# Side-chain swaps in a minibinder against Sak protein

The target is Sak protein, or possibly one domain of it: MSVFQTLSSIDVSGKTEKKSNLTYLSWAWAWGELKNKYPDASYKIYENEIDDLLIHGEQAFPIKRNVNYFTDGRTAWVKVGVTVDGQEHIEMLPVMDHRNKSIALNALDSFAVNKTIQRALTKAIARHGLGLYIYAGEDLPEVVKEEKQSEQVLAALQNAMNVYQKANNVNLTQTFEDLSELTKGAVKDVQTFQAVNDNQKAYIINYLKTTKKENA

The starting design is a 93-residue minibinder: MKPNYKPKSPYELVAYIKRALTQLNPNMSKRRRRIKIKFLIRQAIEHADKVDLDLLERVIRKLRRAARKYGVDDDPEIRRLFRELERKLRRKR

The two are predicted to dock like this:
């Protein structure tokens, strides 16, 4: 069985973290699992030589310094390789902020570079097969992205309906009857909820979360 | 011990100065930025005779912009260095 077949068969559920609604594989777990299966696996953080100025007293001295990032003079990226059974997979990953925007070179710090190296390491391991499907959605078409966002909205609706049903001692059927009265028939089930605009969806979710009806 | 950058070509000198200016930021102290800018102006002076007119004009503009941006353009030494650099520029015309 190939390295890829072996690693891609491993269940990574429960080993992931979520940040900003994106799923990430833990780098520590991924590396540990790789080493358990392939003790000779290795990684390499590629270095780059840059010019710098060392200040001593009132003078500046030109020096060369090795760093763990590459740059075009404005932004930065890292290069990490993982080798398993003599095959290296390389991941080049931009250093980005929490909004997935490139960080300007003069705002770069070691924390951002280190985080990016760890993410590049897990992606390089994934190229060998481990947890690769976690990253399959990063380049989804806009239509599929909208479907994913709809799943999040539907989960929010379900949670809000549970809150409403508990607070008002009503069942699902009554919940949708109440929504139909509220919306004059526009929303009477999940399908009609999905058809309304985002402002209306947000209104309905908030209504369900915050409304306590009187017994009348 | 002379603290000089030794470029292999006029284009390498300009690229070096551009990169060094890009690395300056407001989180460095004014003293540290002043020292670095003085060094860069001296490198432009040292190699001015080997740099063509258009390229030297562009470097001078970048150095002056950086000195103003980081509030060191009123430093007496920096003013003297810019006067020297301007003299080198005039000799090329």
């Amino acid at each position: 069985m190939s390295v890829f077949q072996t690693l891609s068969s491993i269940d990574v559920s429960g080993k992931t973290e979520k940040k900003s609604n994106l799923t990430y594989l833990s780098w520590a777990w991924a590396w540990g699992e790789l080493k358990n299966k392939y003790p000779d696996a290795s990684y390499k953080i590629y270095e780059n030589e840059i010019d710098d100025l060392l200040i001593h007293g009132e003078q500046a001295f030109p020096i060369k310094r090795n760093v763990n990032y590459f740059t075009d003079g404005r932004t930065a990226w890292v290069k990490v390789g993982v080798t398993v059974d003599g095959q290296e997979h390389i991941e080049m990953l931009p250093v980005m902020d929490h909004r997935n925007k490139s960080i300007a070179l003069n705002a770069l710090d070691s924390f951002a570079v280190n985080k990016t190296i760890q993410r590049a390491l897990t992606k390089a391991i994934a190229r060998h097969g481990l947890g690769l499907y976690i990253y399959a959605g990063e380049d989804l078409p806009e239509v599929v992205k909208e479907e994913k966002q709809s799943e999040q909205v539907l989960a929010a609706l379900q949670n809000a309906m549970n809150v409403y049903q508990k607070a008002n001692n009503v069942n699902l059927t009554q919940t949708f009857e109440d929504l139909s009265e509220l919306t004059k028939g526009a929303v009477k089930d999940v399908q009609t909820f999905q058809a309304v605009n985002d402002n209306q969806k947000a209104y309905i979710i908030n209504y369900l979360k915050t409304t306590k009806k009187e017994n009348a | 011990m002379k603290p000089n950058y030794k470029p292999k070509s006029p284009y390498e000198l300009v690229a070096y100065i551009k990169r060094a200016l890009t690395q300056l930021n407001p989180n460095m102290s004014k003293r540290r930025r002043r020292i670095k800018i003085k060094f860069l102006i001296r490198q432009a002076i040292e190699h001015a005779d080997k740099v063509d007119l258009d390229l030297l004009e562009r470097v001078i503009r970048k150095l002056r912009r950086a000195a103003r941006k980081y509030g060191v353009d009123d430093d007496p030494e920096i003013r003297r260095l810019f006067r020297e650099l301007e003299r080198k520029l005039r000799r090329k015309r």

All structures and outcomes described here are predictions from a model, and none has been checked by experiment.

## Trial 1: Q23->N, N25->Y, K36->R

In the binder's first helix, Q23 hydrogen-bonds to the backbone of target D51, and N25 rests against target N106. In the second helix, K36 lies across target L53 and I55.

Together, the swaps are predicted to destabilize the complex severely, so the starting design remains the best design so far. The variant cannot be placed reliably on the target, which leaves no new contacts to read. Asparagine, one carbon shorter than glutamine, may fall short of D51, but either of the other swaps could be responsible.

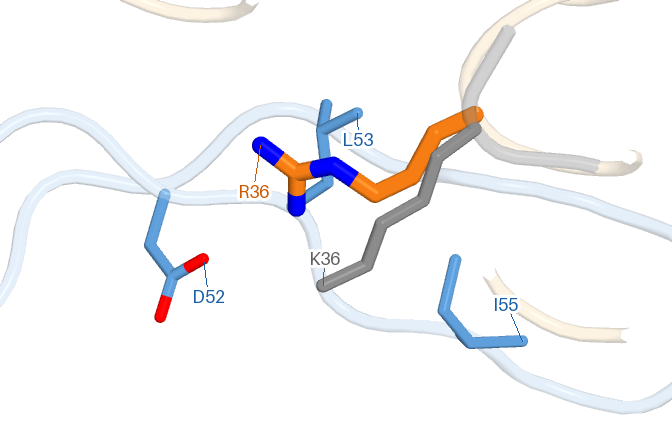
Binder swap K36->R beside target D52, L53 and I55, with the old side chain in gray, the new one in orange and target residues in blue. Dashes in these pictures mark polar contacts in a single prediction; the text follows the consensus of the predictions, so the two can differ.

## Trial 2: Y5->W, R19->A

Binder Y5, in the N-terminal loop, only grazes target P62. R19, in the first helix, forms a salt bridge with target D51.

Predicted affinity is much lower, and the binder's position becomes uncertain. Alanine cannot pair with a carboxylate, so losing the bridge is a plausible cause, although the larger ring at position 5 may also contribute.

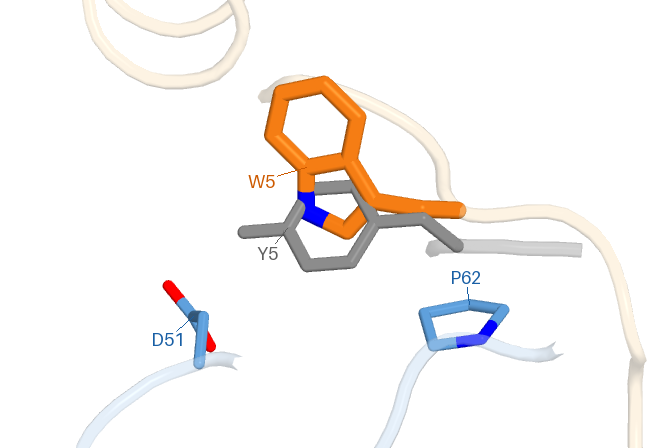
Binder swap Y5->W, shown with target D51 and P62.

## Trial 3: Y5->F, L24->F

Both binder residues are peripheral: Y5 brushes target P62, and L24, in the first helix, brushes target N106.

The pair ranks far worse, with no dependable binding arrangement. Such faint original contacts do not explain so large a loss.

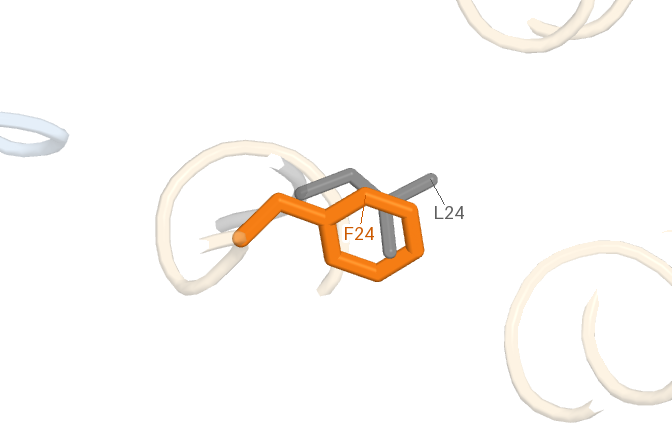
Binder swap L24->F, with no target residue near enough to be drawn.

## Trial 4: P3->N, I35->L

In the binder's N-terminal loop, P3 sits against target F61. I35, in the second helix, touches target I55, E58, Q59 and A60.

The calculation disfavors this variant. N3 makes only a glancing contact with target P62, while L35 keeps I55 and E58 but loses Q59 and A60. Leucine branches farther from the backbone than isoleucine and may fit this surface less well, though the two swaps cannot be judged separately.

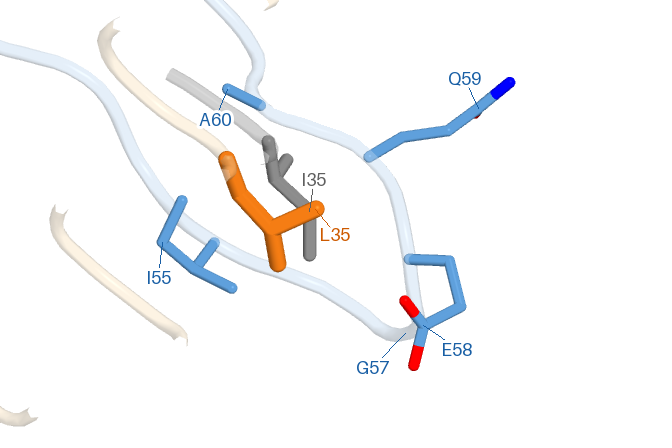
Binder swap I35->L against target I55, G57, E58, Q59 and A60.

## Trial 5: Y5->H, Q23->M

These swaps replace binder Y5, at the fringe of target P62, and binder Q23, which bonds to the backbone of target D51.

They are predicted to be very harmful, and the model finds no trustworthy placement. Methionine has roughly the reach of glutamine but cannot donate its hydrogen bond. That may matter, but the histidine is not ruled out.

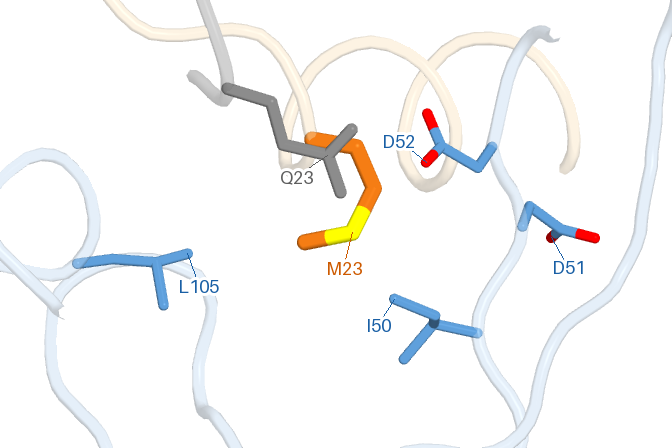
Binder swap Q23->M among target I50, D51, D52 and L105.

## Trial 6: M1->I, R31->K

Binder M1 has no consistent contact with the target. R31, in the second helix, hydrogen-bonds to the backbone of target G57 and forms a salt bridge with target E58.

Predicted affinity drops sharply, and the docking is unreliable. Lysine keeps the positive charge but lacks arginine's length and broad, flat tip, so it may struggle to serve both partners. The swap at position 1 leaves that explanation unproven.

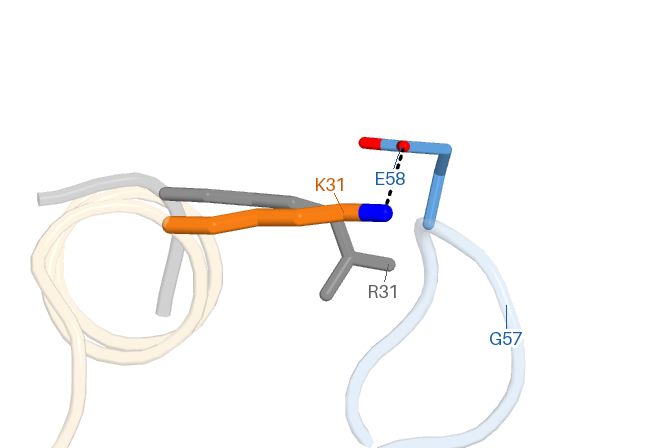
Binder swap R31->K near target G57 and E58.

## Trial 7: P3->K, Y5->H, F39->Y

Binder P3 contacts target F61, and Y5 skims target P62. F39, in the binder's second helix, covers a nonpolar patch made of target L53, A60 and P62.

The calculation strongly disfavors the combination and yields no credible complex. Tyrosine could bury a hydroxyl where it has no partner, a common cost on nonpolar surfaces, but the two loop swaps may share the blame.

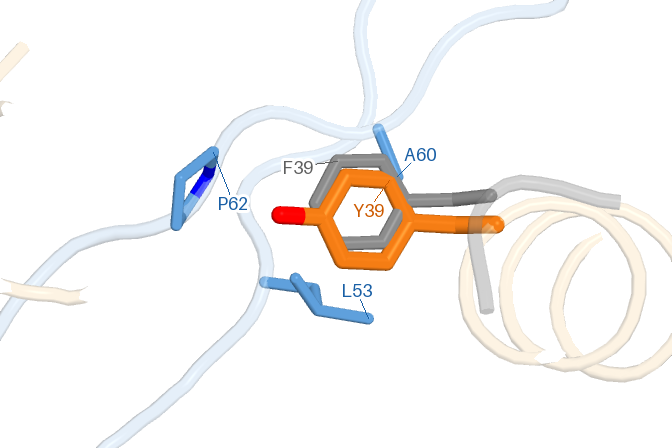
Binder swap F39->Y at target L53, A60 and P62.

## Trial 8: M1->G, R32->L, K36->M

Binder M1 makes no lasting target contact. One helical turn apart, binder R32 leans on target I55, and K36 on target L53 and I55.

This design ranks far worse, and its position on the target is unresolved. Nonpolar replacements might seem suited to these partners, but they remove two positive charges near the target's acidic D51, D52 and E58. Weaker electrostatic attraction is one possible cause.

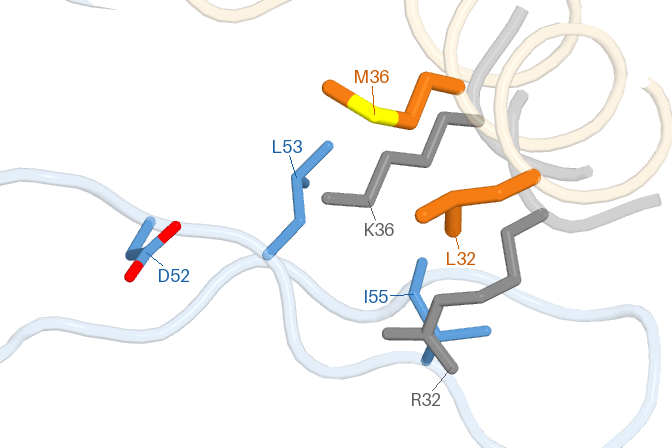
Binder swaps K36->M and R32->L, with target D52, L53 and I55.

## Trial 9: Y5->I, L24->W

Binder Y5 and L24 have only marginal contacts, with target P62 and N106 respectively.

The swaps are predicted to destabilize the complex greatly, leaving no clear binding mode. The contacts offer no explanation. Every variant that replaces Y5 has fared badly, which might reflect a role in the binder's own structure, but each also carries another swap.

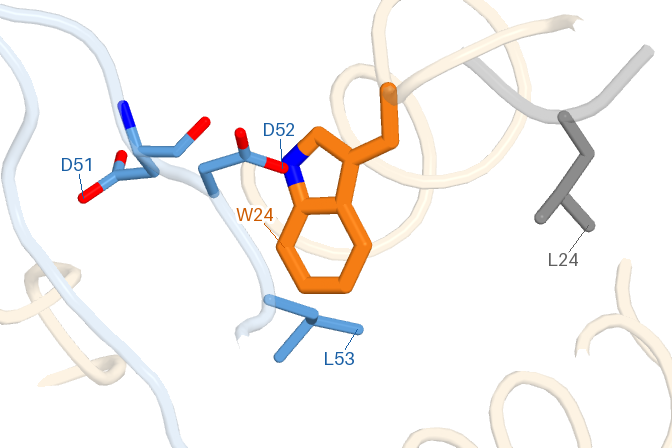
Binder swap L24->W, with the variant overlaid on the earlier design's pose and target D51, D52 and L53 drawn.

## Trial 10: N4->D, I35->K

N4, in the binder's N-terminal loop, lightly touches target P62. Binder I35 nestles among target I55, E58, Q59 and A60.

Predicted affinity is far lower, and the model cannot settle on a placement. Although target E58 offers an opposite charge, flexible lysine may be a poor substitute for a compact hydrophobic side chain. The new aspartate also adds negative charge to a binder facing an acidic site.

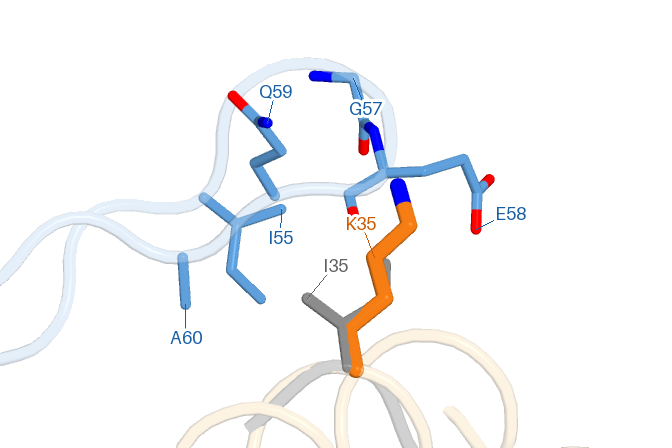
Binder swap I35->K, with the variant overlaid on the earlier design's pose beside target I55, G57, E58, Q59 and A60.

## Trial 11: P3->R, A20->I, K62->R

Binder P3 rests on target F61. Neither A20, in the binder's first helix, nor K62, in its third, regularly touches the target.

The three swaps are predicted to stabilize the complex, and all are carried forward in the new best design so far. Binder I20 now reaches target D51, D52 and L53. R3 only brushes target A60, F61 and P62, and R62 stays off the interface. The likeliest inference is that isoleucine fills space that alanine leaves empty, although no variant tests it alone.

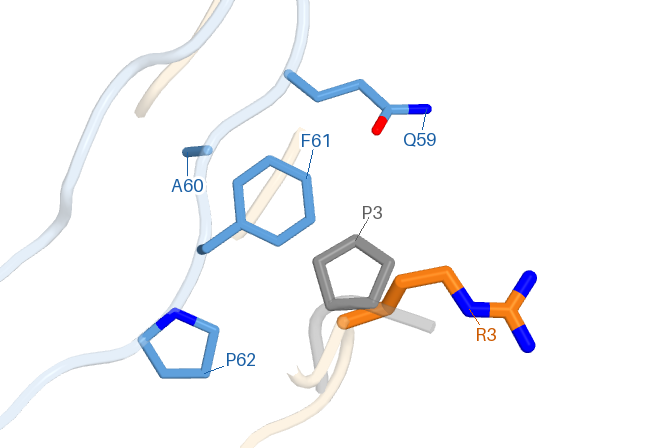
Binder swap P3->R alongside target Q59, A60, F61 and P62.

## Trial 12: K2->Y, T22->Q, R31->Y

Binder K2, in the N-terminal loop, grazes target F61 and P62, while T22, in the first helix, grazes target G73 and N106. Binder R31 bonds to the backbone of target G57 and pairs with E58.

The set is predicted to be harmless but brings no clear gain, so it is not kept. Y2 settles against target F61, and Q22 against G73. Y31 retains a hydrogen bond to the G57 backbone and touches E58 without a salt bridge, while binder K36 gains a bridge to target D52.

These gains may offset the lost charge pair. Read with trial 6, the result suggests that reaching G57 could matter more at position 31 than charge alone.

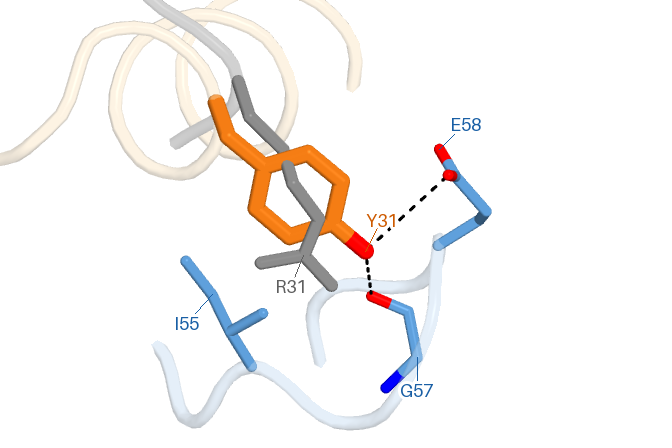
Binder swap R31->Y near target I55, G57 and E58.

## Trial 13: Q23->R, R32->K, I35->S

Binder Q23 bonds to the backbone of target D51, R32 touches target I55, and I35 spans target I55, E58, Q59 and A60.

The variant ranks worse and is set aside. R23 keeps the D51 bond and adds contacts with target I50 and L105, and K32 still touches I55. S35 trades the isoleucine's packing for a hydrogen bond to the E58 backbone, and binder R31 touches E58 but loses its salt bridge. The new polar contact probably does not repay these losses.

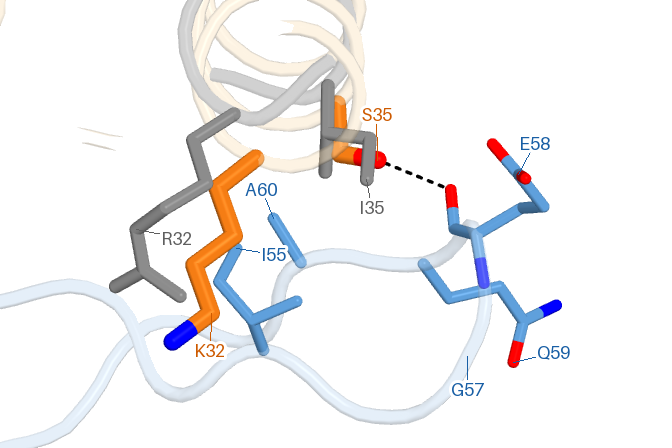
Binder swaps I35->S and R32->K, with target I55, G57, E58, Q59 and A60.

## Trial 14: P26->M, N27->K

Both positions lie in the loop between the binder's first two helices. P26 touches target N106, and N27 has no stable partner on the target.

The calculation favors this pair, which joins the best design so far. M26 lies against target L105, and K27 takes over the contact with N106. Nearby, binder T22 meets target G73, and binder N25 touches L105 and hydrogen-bonds to the G73 backbone. Binder I35, however, loses target Q59 and A60.

Methionine suits a leucine surface, and removing proline may free the loop to fit more closely. The benefit cannot be assigned to either swap alone.

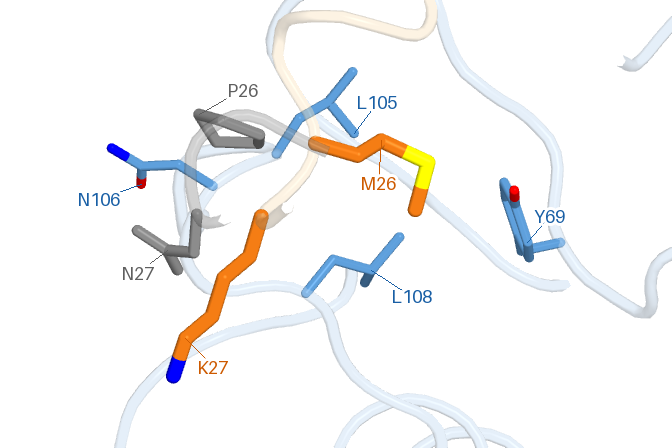
Binder swaps P26->M and N27->K, with the old binder overlaid on the new pose beside target Y69, L105, N106 and L108.

## Trial 15: R3->E, K36->Y

Binder R3 skims target F61 and P62. In the best design so far, binder K36 forms a salt bridge with target D52 and lies over L53 and I55.

Predicted affinity is essentially unchanged, and the swaps are not adopted. E3 has no persistent target contact. Y36 hydrogen-bonds to D52 and still covers L53 and I55. Binder R19 gains packing against target D51, while Q23 loses its bond there.

Tyrosine, like lysine, has a nonpolar body and a polar tip, which may let it do a similar job. The charge reversal suggests that R3 contributes little.

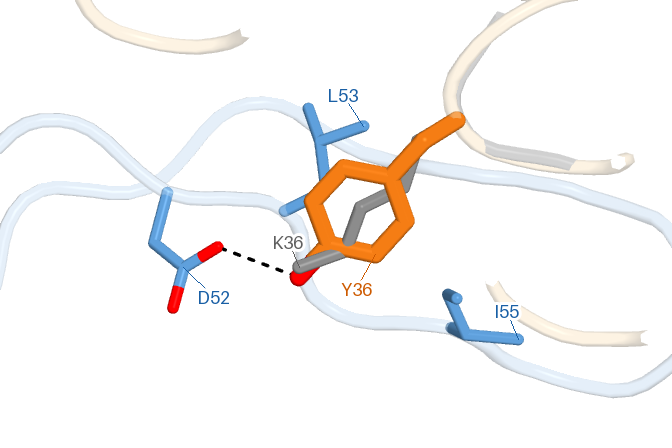
Binder swap K36->Y over target D52, L53 and I55.

## Trial 16: T22->I, F39->I

Binder T22 sits against target G73, and F39 covers target L53, A60 and P62.

The pair is predicted to be harmful and is dropped. I22 keeps the G73 contact, but I39 reaches only L53. The shorter side chain probably leaves too much of the patch uncovered, though a cost at position 22 is also possible.

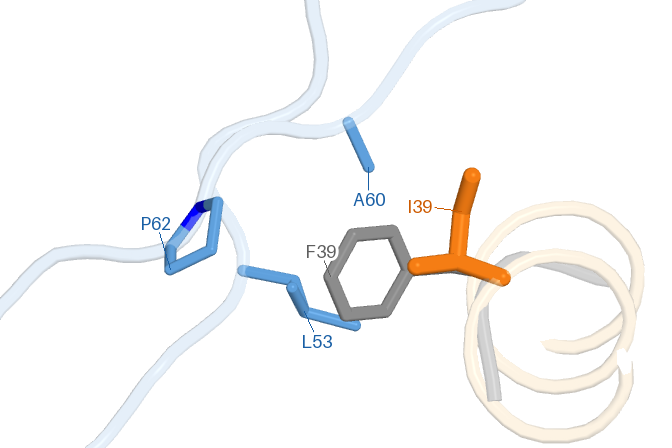
Binder swap F39->I at target L53, A60 and P62.

## Trial 17: M1->F, F39->L

In the best design so far, binder M1 rests on target F61, and F39 contacts target L53, A60 and P62.

Predicted affinity is lower, so neither swap is kept. F1 loses hold of the target, whereas L39 still touches all three partners. Leucine may cover them less fully than a flat aromatic ring, or the cost may come from position 1.

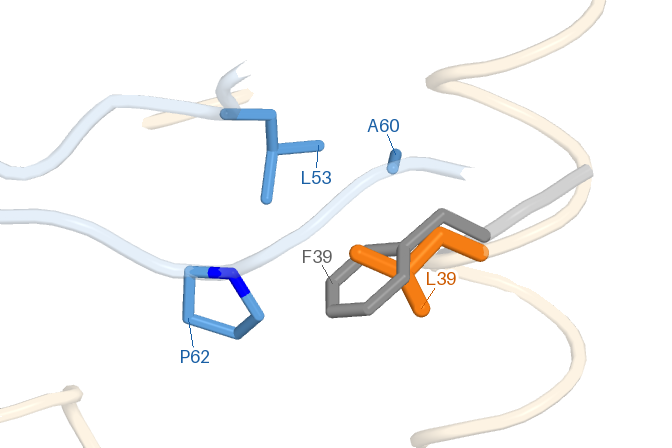
Binder swap F39->L against target L53, A60 and P62.

## The overall best design

The best design comes from trial 14 and carries P3->R, A20->I, P26->M, N27->K and K62->R. It ranks far better than the start, and its interface is predicted with confidence.

Its sequence is: MKRNYKPKSPYELVAYIKRILTQLNMKMSKRRRRIKIKFLIRQAIEHADKVDLDLLERVIRRLRRAARKYGVDDDPEIRRLFRELERKLRRKR

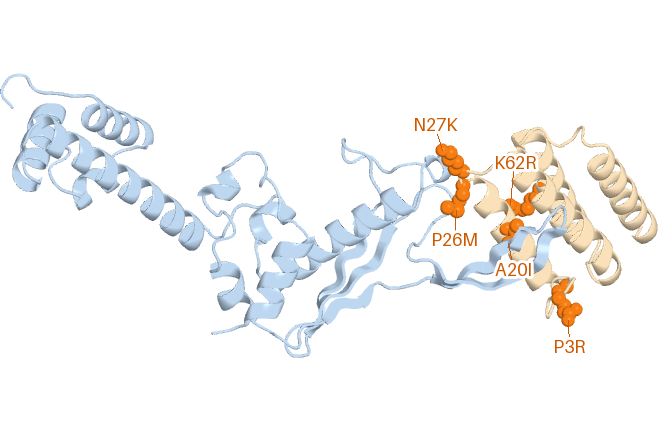
The whole final complex, with the target in pale blue, the binder in pale orange and side chains that differ from the start as orange spheres.

## What this target wants from a binder

Along the target strand bearing D51, D52 and L53, the predictions favor charge pairing combined with close packing. Binder R19 forms a salt bridge with D51, Y16 rests against it, Q23 bonds to its backbone, and the branched hydrophobic I20 contacts all three residues.

In the binder's second helix, they favor phenylalanine at 39 over target L53, A60 and P62, and isoleucine at 35 against target I55 and E58, with R32 also touching I55. Positions 31 and 36 appear to need long side chains with hydrogen-bonding tips, directed at target G57 and D52 respectively. Arginine at 31 and lysine at 36 serve, and tyrosine is tolerated at each in the combinations tried.

Around target G73, L105 and N106, the predictions favor binder M26 and K27 together, supported by T22 and by N25, which bonds to the backbones of G73 and N106.

The calculation disfavors variants that remove R19, replace I35 or F39, shorten Q23 or make it nonpolar, put lysine at 31, or make both 32 and 36 nonpolar. Variants altering Y5 or L24 also rank poorly, despite those residues' faint contacts. Because every trial combines swaps, these preferences are firmer for the combinations than for any single position.